# Mutating a nanobody against a DUF2087 domain-containing protein

Target, a DUF2087 domain-containing protein from Rhodoplanes roseus: MKVERLARYFDAGGRLVRWPGKHSDRLSCLWVLWSRLPARAVMSEPAVNEALKAAHLFGDHVLLRRELVDLGLLARTPDGREYRRVEQPPPAEARALIRHLAVRAG

Starting binder, a 117-residue nanobody: EVQLVESGGGLVQTGGSLRLSCTASGSISSFYLIGWYRQVPGTQYELVAGIFSDGSTGYEDSVKGRFTISRDNAKNTLYLQMNSLKPEDTGMYYCAGRYRSGTEQSWGQGTQVTVSS

Backbone model:
Amino acid sequence: MKVERLARYFDAGGRLVRWPGKHSDRLSCLWVLWSRLPARAVMSEPAVNEALKAAHLFGDHVLLRRELVDLGLLARTPDGREYRRVEQPPPAEARALIRHLAVRAG
Amino acid sequence: EVQLVESGGGLVQTGGSLRLSCTASGSISSFYLIGWYRQVPGTQYELVAGIFSDGSTGYEDSVKGRFTISRDNAKNTLYLQMNSLKPEDTGMYYCAGRYRSGTEQSWGQGTQVTVSS
């Protein structure tokens, strides 16, 4: 199953272990990271950074934050002082992956 | 395969400055993200500062305002100006580049930075 293949990018604790090479895989994994951000909350950049650092293992929170903003999953003010999660339903594949990882952890 | 070689590390007192250089054997403009990573022994690598292909920069929160990343594409060289150094900045500093596609990063061998109190 495609979800099981994508789940291999995450360790047993649900942390992203490596940056996928394929764009469609990156998108699904970024939706998992999106699901870990607090809904409907204004965050400082350091708060986003801490959430991303807790969610992956390869030390690239600046990369992950940039990708989330570029793909429209995370919104920021022009001055970078305020971030918020863009509230929209994840695509079906990403929802399945989020659920799969929650069950696997649990 | 692009090779990256760091230089400029050393021993410096708290409050001091160092400038790191990273020279590439090929074009650094081909990296989607090139930057400086550091490791304190027994810990994970963390990005200190990076430059994306569009020229935008990002910094680890603890170094903002003290460190400045820059590049000279004509010389295939990446720089890190480190000011107001603190003992917690001590570590091995690596230059590394990530392409837009694929999983691999190109890494240098590192340069040691030691900040004495």
């Amino acid at each position: 199953m495609k979800v099981e293949r994508l789940a291999r990018y995450f360790d047993a604790g649900g942390r992203l272990v490596r940056w996928p090479g394929k764009h469609s895989d990156r998108l699904s994994c970024l939706w998992v990271l999106w699901s870990r951000l607090p809904a409907r909350a204004v965050m400082s950049e350091p708060a986003v950074n801490e959430a991303l650092k807790a969610a992956h293992l390869f030390g690239d929170h600046v990369l992950l934050r940039r990708e989330l903003v570029d793909l429209g999953l995370l919104a920021r003010t022009p001055d970078g002082r305020e971030y918020r999660r863009v509230e929209q339903p994840p695509p079906a594949e990403a929802r399945a992956l989020i659920r799969h990882l929650a069950v696997r952890a649990g | 395969e692009v090779q990256l070689v760091e230089s400029g590390g050393g021993l410096v007192q708290t409050g001091g400055s160092l400038r790191l250089s990273c020279t590439a054997s090929g074009s650094i403009s081909s990296f989607y993200l090139i930057g400086w990573y550091r490791q304190v022994p027994g810990t994970q690598y963390e990005l200190v500062a990076g430059i994306f292909s569009d020229g935008s920069t990002g910094y680890e929160d603890s170094v903002k305002g003290r460190f400045t990343i820059s590049r000279d594409n004509a010389k295939n060289t990446l720089y890190l100006q480190m000011n107001s150094l603190k003992p917690e900045d001590t570590g091995m500093y690596y230059c590394a580049g990530r392409y837009r596609s694929g999983t691999e990063q190109s890494w240098g061998q590192g340069t040691q930075v030691t900040v004495s109190s």

The site on the target combines helical residues (H23, R26, E45, P46, N49, E50, K53, H61, V62, L63, R66, E67 and D70) with loop stretches at W19 to G21 and F58 to D60. It mixes hydrophobic side chains with charges of both signs. Numbering runs sequentially along each chain and follows no antibody scheme.

Nothing here is measured: every structure and every effect on binding is a prediction. All mutations are in the binder, and each mutant is made from and compared with the incumbent, the best design up to that point.

## 1. Mutant F52->Y

How does F52->Y stack up against the incumbent on predicted binding?

Result: Far behind it. Binder F52, in CDR2, rests against target V62, L63 and R66. With tyrosine, no reliable complex emerges. The only addition is a hydroxyl, which suggests that this largely hydrophobic spot has little room for a polar ring tip. The starting design remains the incumbent.

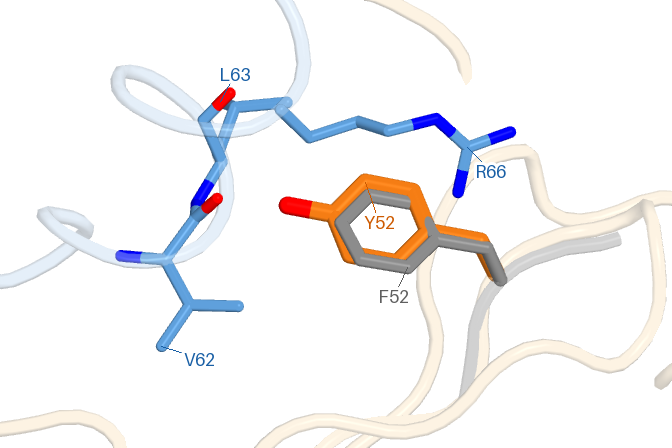
F52->Y overlaid on the incumbent's pose near target V62, L63 and R66, with the old side chain gray, the new one orange and target residues blue. Each close-up shows one of several predicted models, with close polar atoms joined by dashes; the discussion ignores those that don't recur across predictions.

## 2. Mutant G58->Y/T103->M

True or false: G58->Y/T103->M would boost the binder's predicted affinity.

Result: False; it falls sharply. G58 in CDR2 only grazes target V62, while T103 in CDR3 lies against target P20. Both replacements are larger, and the mutant cannot be placed with confidence. Crowding at either position could be responsible. Neither mutation is kept.

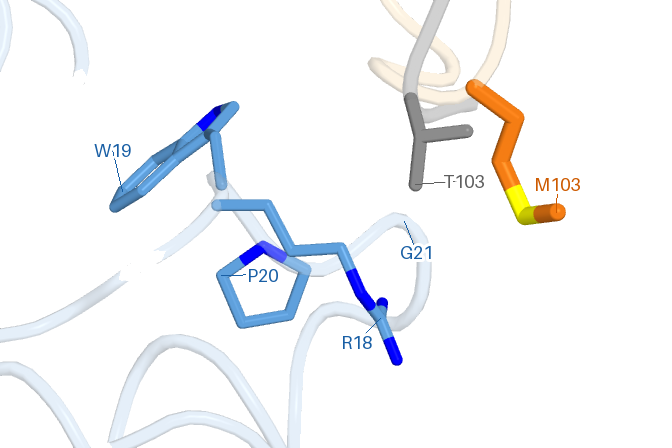
T103->M overlaid on the incumbent's pose near target R18, W19, P20 and G21.

## 3. Mutant D54->Q/G102->Y

Which label fits the predicted effect of D54->Q/G102->Y: beneficial, detrimental or neutral?

Result: Strongly detrimental. D54 in CDR2 forms a salt bridge with target R66, and the backbone of G102 in CDR3 hydrogen-bonds to target R26. The mutant has no dependable binding pose. Glutamine removes a complementary charge and tyrosine adds a large ring, but their effects cannot be separated. Both are dropped.

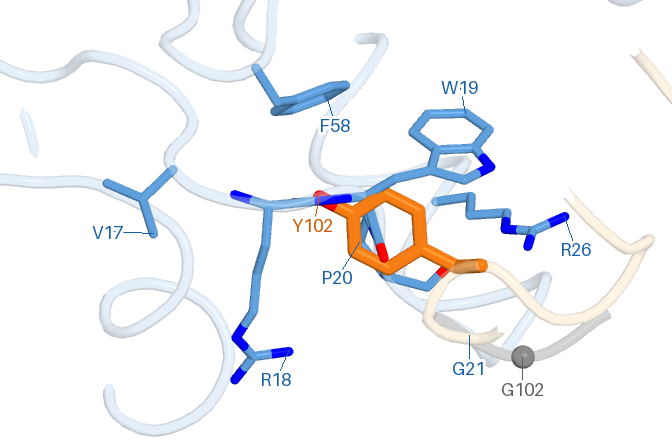
G102->Y overlaid on the incumbent's pose near target W19, P20, G21, R26 and F58.

## 4. Mutant F52->L

Where does F52->L stand against the incumbent on modelled binding?

Result: Far behind, with no convincing complex. Leucine keeps the position hydrophobic, yet it probably cannot cover target V62, L63 and R66 as a flat ring does. Phenylalanine stays.

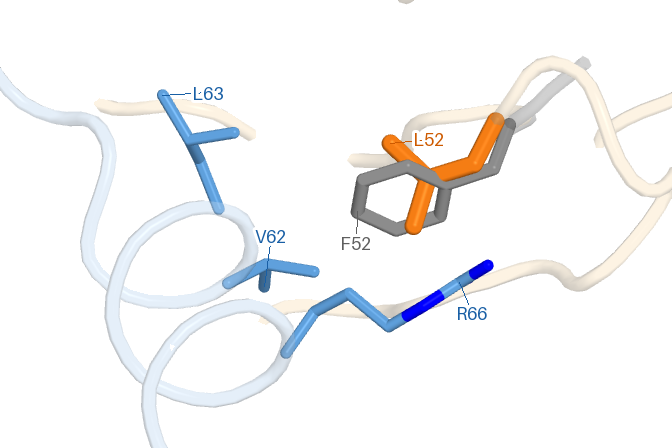
F52->L overlaid on the incumbent's pose near target V62, L63 and R66.

## 5. Mutant F52->D

True or false: F52->D is predicted to tighten binding.

Result: False; expected affinity drops steeply, and the binder's placement becomes uncertain. Aspartate might seem a match for target R66, but it gives up the ring and brings a charge toward target V62 and L63. Nonpolar coverage appears to matter more here. The incumbent stands.

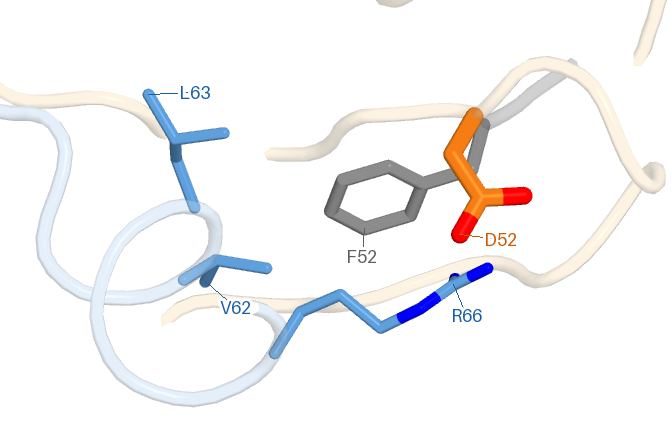
F52->D overlaid on the incumbent's pose near target V62, L63 and R66.

## 6. Mutant L33->I/G102->A

Is L33->I/G102->A predicted to be beneficial, detrimental or neutral?

Result: Detrimental. L33 in CDR1 leans on target L63, whereas isoleucine, which branches closer to the backbone, makes no consistent contact. Binder R98 also loses its packing against L63. A102 preserves the backbone hydrogen bond to target R26. Poorer coverage of L63 is a plausible cause, although the alanine may contribute. The pair is discarded.

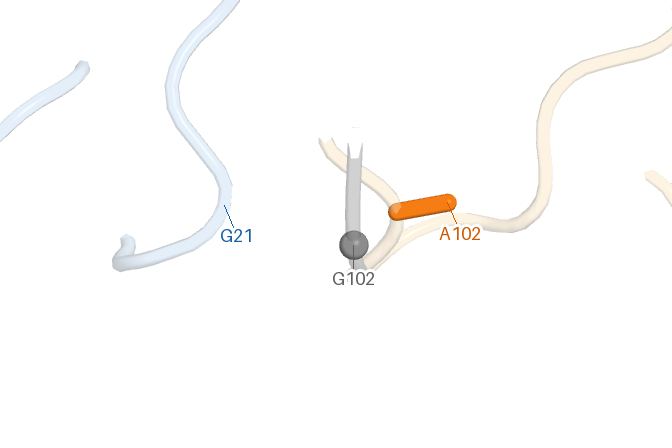
G102->A beside target G21.

## 7. Mutant L33->R

How does L33->R compare with the incumbent on predicted binding?

Result: Far ahead of it. Position 33 trades its hydrophobic contact with target L63 for a salt bridge to target D60. Binder L47 now packs against D60 too, while binder Y37 stops doing so and binder Y32 comes away from L63. The long, positive side chain likely earns the gain by reaching the target's carboxylate. This mutant becomes the incumbent.

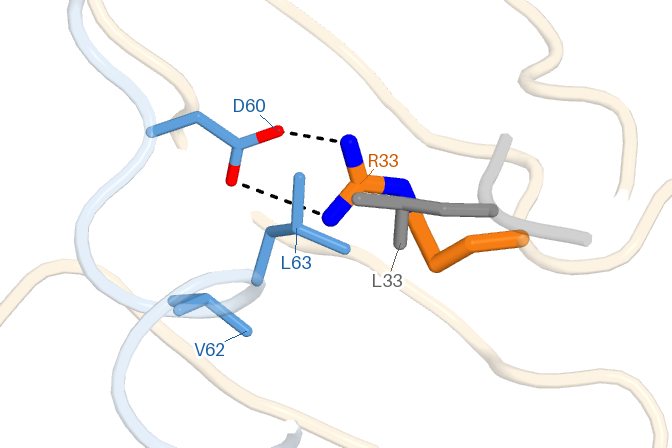
L33->R beside target D60, V62 and L63.

## 8. Mutant F52->A/G58->M

True or false: F52->A/G58->M would raise computed affinity.

Result: False; it goes far down, and no trustworthy pose is found. Alanine strips away the ring covering target V62, L63 and R66, while methionine adds bulk where glycine just brushes V62. Earlier mutants make the lost ring a suspect, but methionine is not tested alone. Neither is retained.

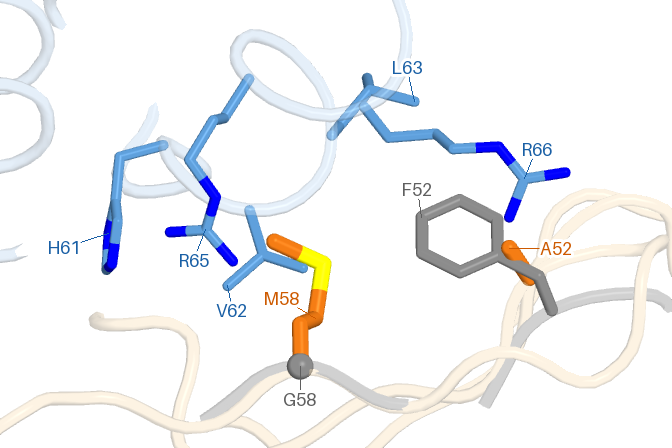
F52->A/G58->M overlaid on the incumbent's pose near target H61, V62, L63, R65 and R66.

## 9. Mutant D54->K/G58->Y

Choose one label for the predicted effect of D54->K/G58->Y: beneficial, detrimental or neutral.

Result: Heavily detrimental. Lysine replaces the salt-bridge partner of target R66 with a like charge, and tyrosine puts a ring at the glycine near target V62. Repulsion, crowding or both could explain why the model settles on no clear complex. The L33->R design remains the incumbent.

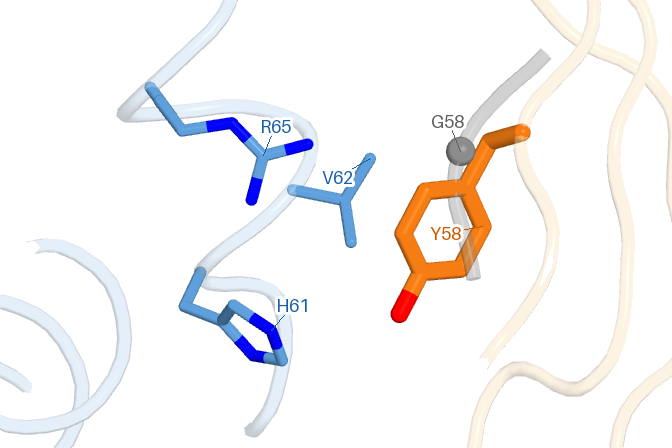
G58->Y beside target H61, V62 and R65.

## 10. Mutant S101->E/Q105->R

How does S101->E/Q105->R stack up against the incumbent on expected binding?

Result: Ahead of it. Both positions are in CDR3. Q105 has no stable target contact, but R105 lies against target F58 and hydrogen-bonds to its backbone. Serine 101 grazes target G21 and R26, and glutamate grazes only G21.

Binder R33 also settles against target D60, V62 and L63. In exchange, binder R98 loses its salt bridge to D60 and its packing on L63, and binder D61 leaves target P46. Arginine's reach and hydrogen-bond donors offer a reasonable explanation for the gain, though neither mutation is isolated. Both join R33 in the new incumbent.

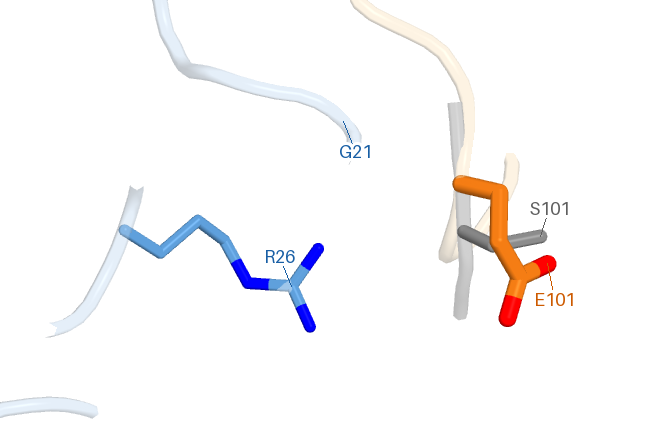
S101->E beside target G21 and R26.

## 11. Mutant F52->W

True or false: F52->W would improve predicted affinity.

Result: False; it goes down. Tryptophan still covers target V62, L63 and R66, but binder R33 loses its packing against target D60, V62 and L63. Binder R98 regains its D60 salt bridge and L63 contact. A larger nonpolar ring seems to preserve the pose while disturbing the fit nearby. F52 is retained.

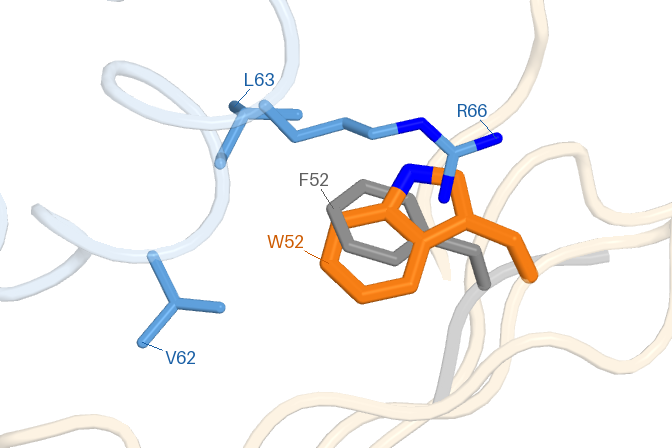
F52->W beside target V62, L63 and R66.

## 12. Mutant R100->A/R105->K

Does the model find R100->A/R105->K beneficial, detrimental or neutral?

Result: Severely detrimental. In CDR3, A100 keeps the backbone hydrogen bond to target R26. K105 still bonds to the backbone of target F58 but no longer packs against that residue, perhaps because lysine lacks arginine's flat tip. This modest contact change does not readily explain so large a predicted loss. Both arginines stay.

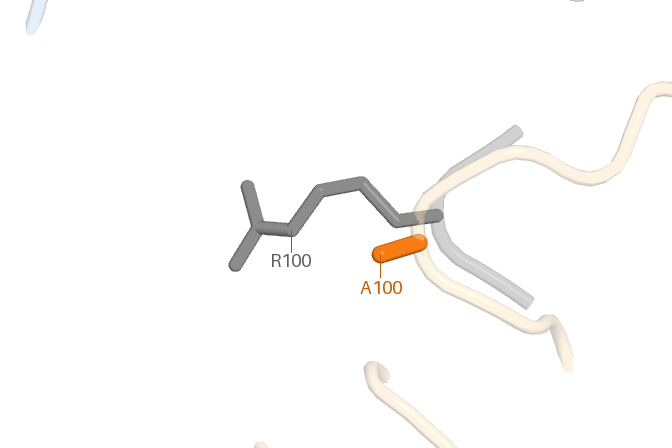
R100->A, with no target residue near enough to be drawn.

## 13. Mutant R100->W

Where does R100->W land relative to the incumbent on predicted binding?

Result: Far behind, without a credible pose. R100 engages target R26 only through its backbone, so the contacts leave this result unexplained. Its side chain may help maintain the shape of CDR3. The mutation is dropped.

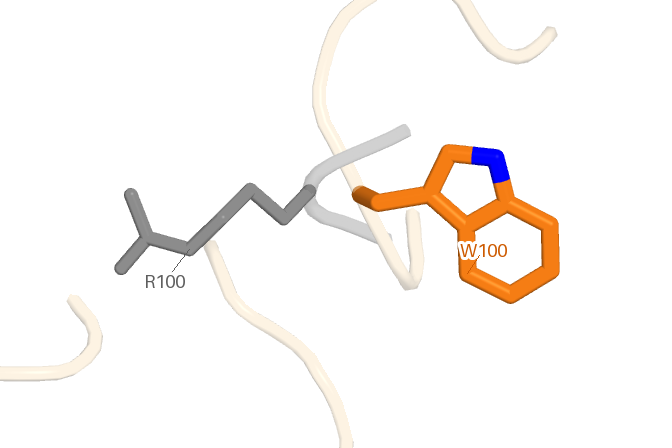
R100->W overlaid on the incumbent's pose, with no target residue within drawing range.

## 14. Mutant F52->L

True or false: on the current incumbent, F52->L would boost modelled affinity.

Result: False; it falls a long way, and again no reliable complex forms. The presence of binder R33, E101 and R105 evidently does not make up for losing the ring against target V62, L63 and R66. The incumbent is unchanged.

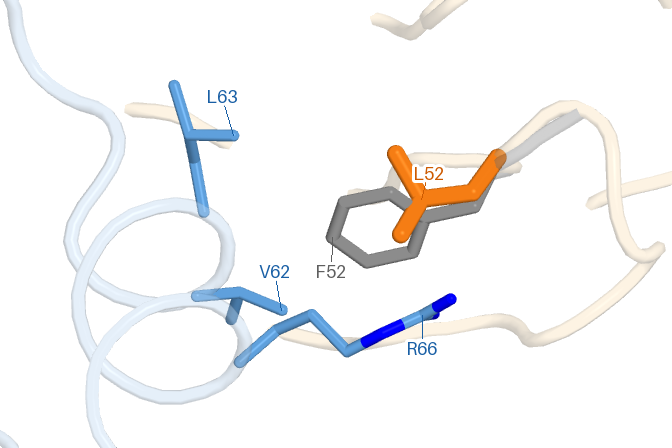
F52->L overlaid on the incumbent's pose near target V62, L63 and R66.

## 15. Mutant Y32->F/R98->Y

Which describes the predicted effect of Y32->F/R98->Y: beneficial, detrimental or neutral?

Result: Detrimental. In CDR1, removing the hydroxyl of Y32 exchanges a hydrogen bond to target E67 for packing against E67 and L63. In CDR3, Y98 keeps arginine's contact with target W19 and adds F58 and L63. Binder Y99, E101 and G102 gain contacts with target R26, H23 and G21, respectively. Binder D61 moves away from the like charge of target E45 but loses its hydrogen bond to target N49.

The extra contacts do not add up to better predicted binding. Lost hydrogen bonds, or the loss of a positive charge near target D60, may outweigh them. Neither mutation is kept.

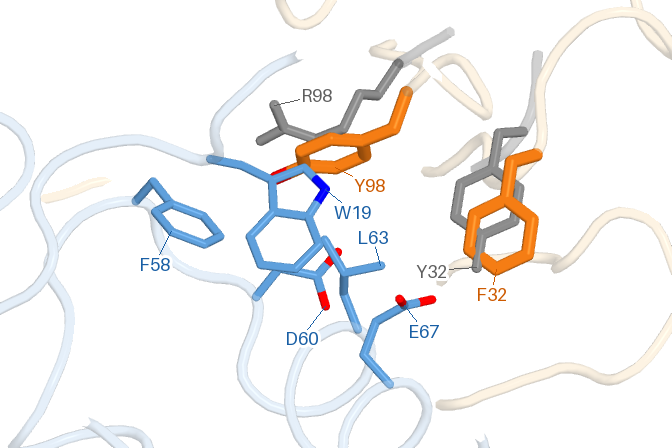
Y32->F/R98->Y beside target W19, F58, D60, L63 and E67.

## 16. Mutant R98->Q/R105->N

How does R98->Q/R105->N fare against the incumbent on computed binding?

Result: Far behind it. R98 rests on target W19, and R105 both packs against and hydrogen-bonds to target F58. With shorter, neutral amides in their place, the pose is unresolved. Losing reach and positive charge around target D60 could be the reason, though each mutation's share is unknown. The incumbent holds.

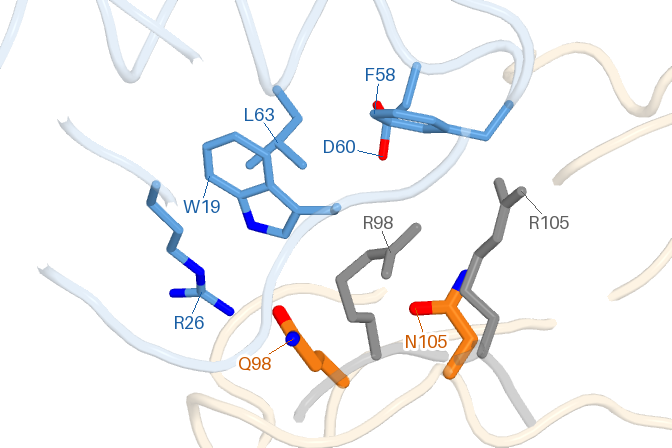
R98->Q/R105->N overlaid on the incumbent's pose near target W19, R26, F58, D60 and L63.

## 17. Mutant R33->L/T103->S

True or false: R33->L/T103->S would increase predicted affinity.

Result: True; it goes up. Restoring leucine gives up position 33's salt bridge to target D60 and its packing on D60 and V62, leaving the contact with L63. Serine at 103, like threonine, only skims target W19, P20 and G21.

Binder R98 recovers its salt bridge to D60, binder Y32 returns to L63, and binder D61 returns to target P46. Binder L47 and R105 lose packing on D60 and F58, respectively. With R98 and R105 both near D60, an arginine at 33 may have become redundant, although the serine could also account for the gain. Both mutations enter the new incumbent.

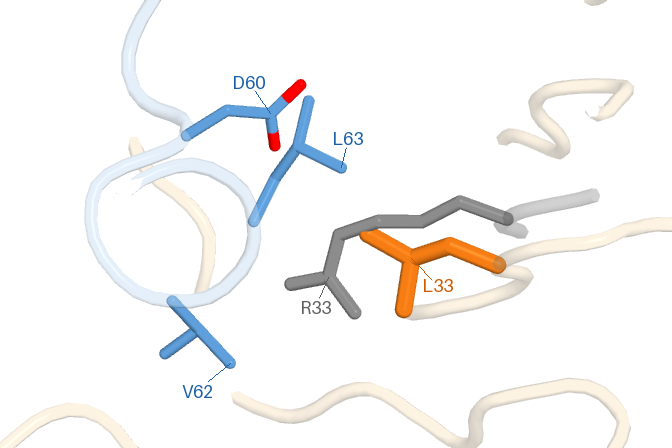
R33->L beside target D60, V62 and L63.

## 18. Mutant F52->Y/G102->N

Is the expected effect of F52->Y/G102->N beneficial, detrimental or neutral?

Result: Strongly detrimental. In this incumbent, F52 lies against target V62 and R66, and the G102 backbone bonds to target R26. The mutant cannot be docked with confidence. Tyrosine at 52 is already costly by itself in mutant 1, so this says little about asparagine. Both are rejected.

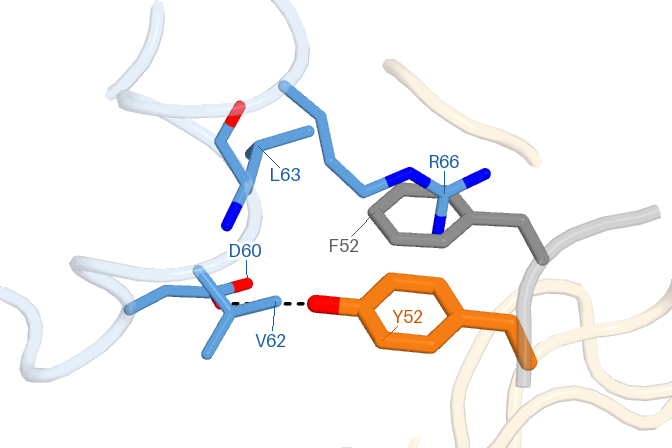
F52->Y overlaid on the incumbent's pose near target D60, V62, L63 and R66.

## The best design

Mutant 17 is the best overall, with a confidently modelled interface and far better predicted binding than the start. Its net changes are S101->E/T103->S/Q105->R, all in CDR3.

Final sequence: EVQLVESGGGLVQTGGSLRLSCTASGSISSFYLIGWYRQVPGTQYELVAGIFSDGSTGYEDSVKGRFTISRDNAKNTLYLQMNSLKPEDTGMYYCAGRYREGSERSWGQGTQVTVSS

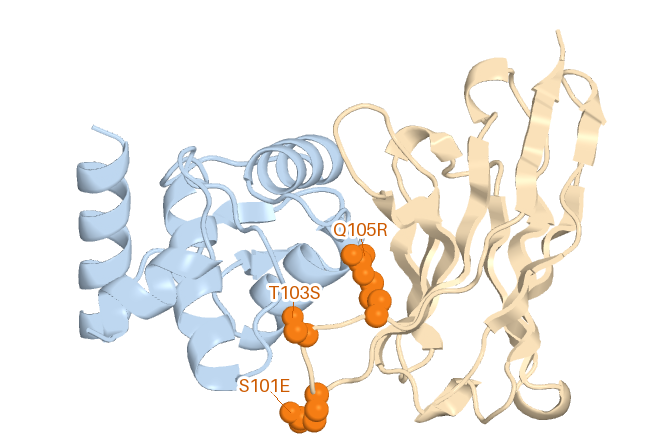
The whole final complex, with the target pale blue, the binder pale orange and side chains that differ from the start as orange spheres.

## What does this target want from a binder?

The predictions favor phenylalanine at binder position 52, against target V62 and R66. Tyrosine, leucine and aspartate are each very costly, and tryptophan is less so. Next to it, binder D54 and S56 supply a negative charge and a hydrogen bond for R66.

They also favor long, positive side chains around target D60. In the best design, binder R98 and R105 both form salt bridges to it, with R98 also covering target W19 and L63 and R105 bonding to the F58 backbone. Position 33 depends on context: arginine helps the starting design, while the best design has leucine against L63, alongside binder Y32, whose hydroxyl reaches target E67.

The framework carries part of the modelled interface too, although no mutant tests it. Binder Y37 bonds to target D60, and binder L47 meets target G59 and V62. Binder E46 and E60 pair with target K53, and binder K64 with target E45.

In CDR3, binder E101 hydrogen-bonds to target H23, while the backbones of binder R100 and G102 hold target R26. The predictions favor keeping R100 even though its side chain makes no evident contact. They also lean against enlarging binder G58 or G102 and against removing the charge of D54, though that evidence comes only from paired mutations.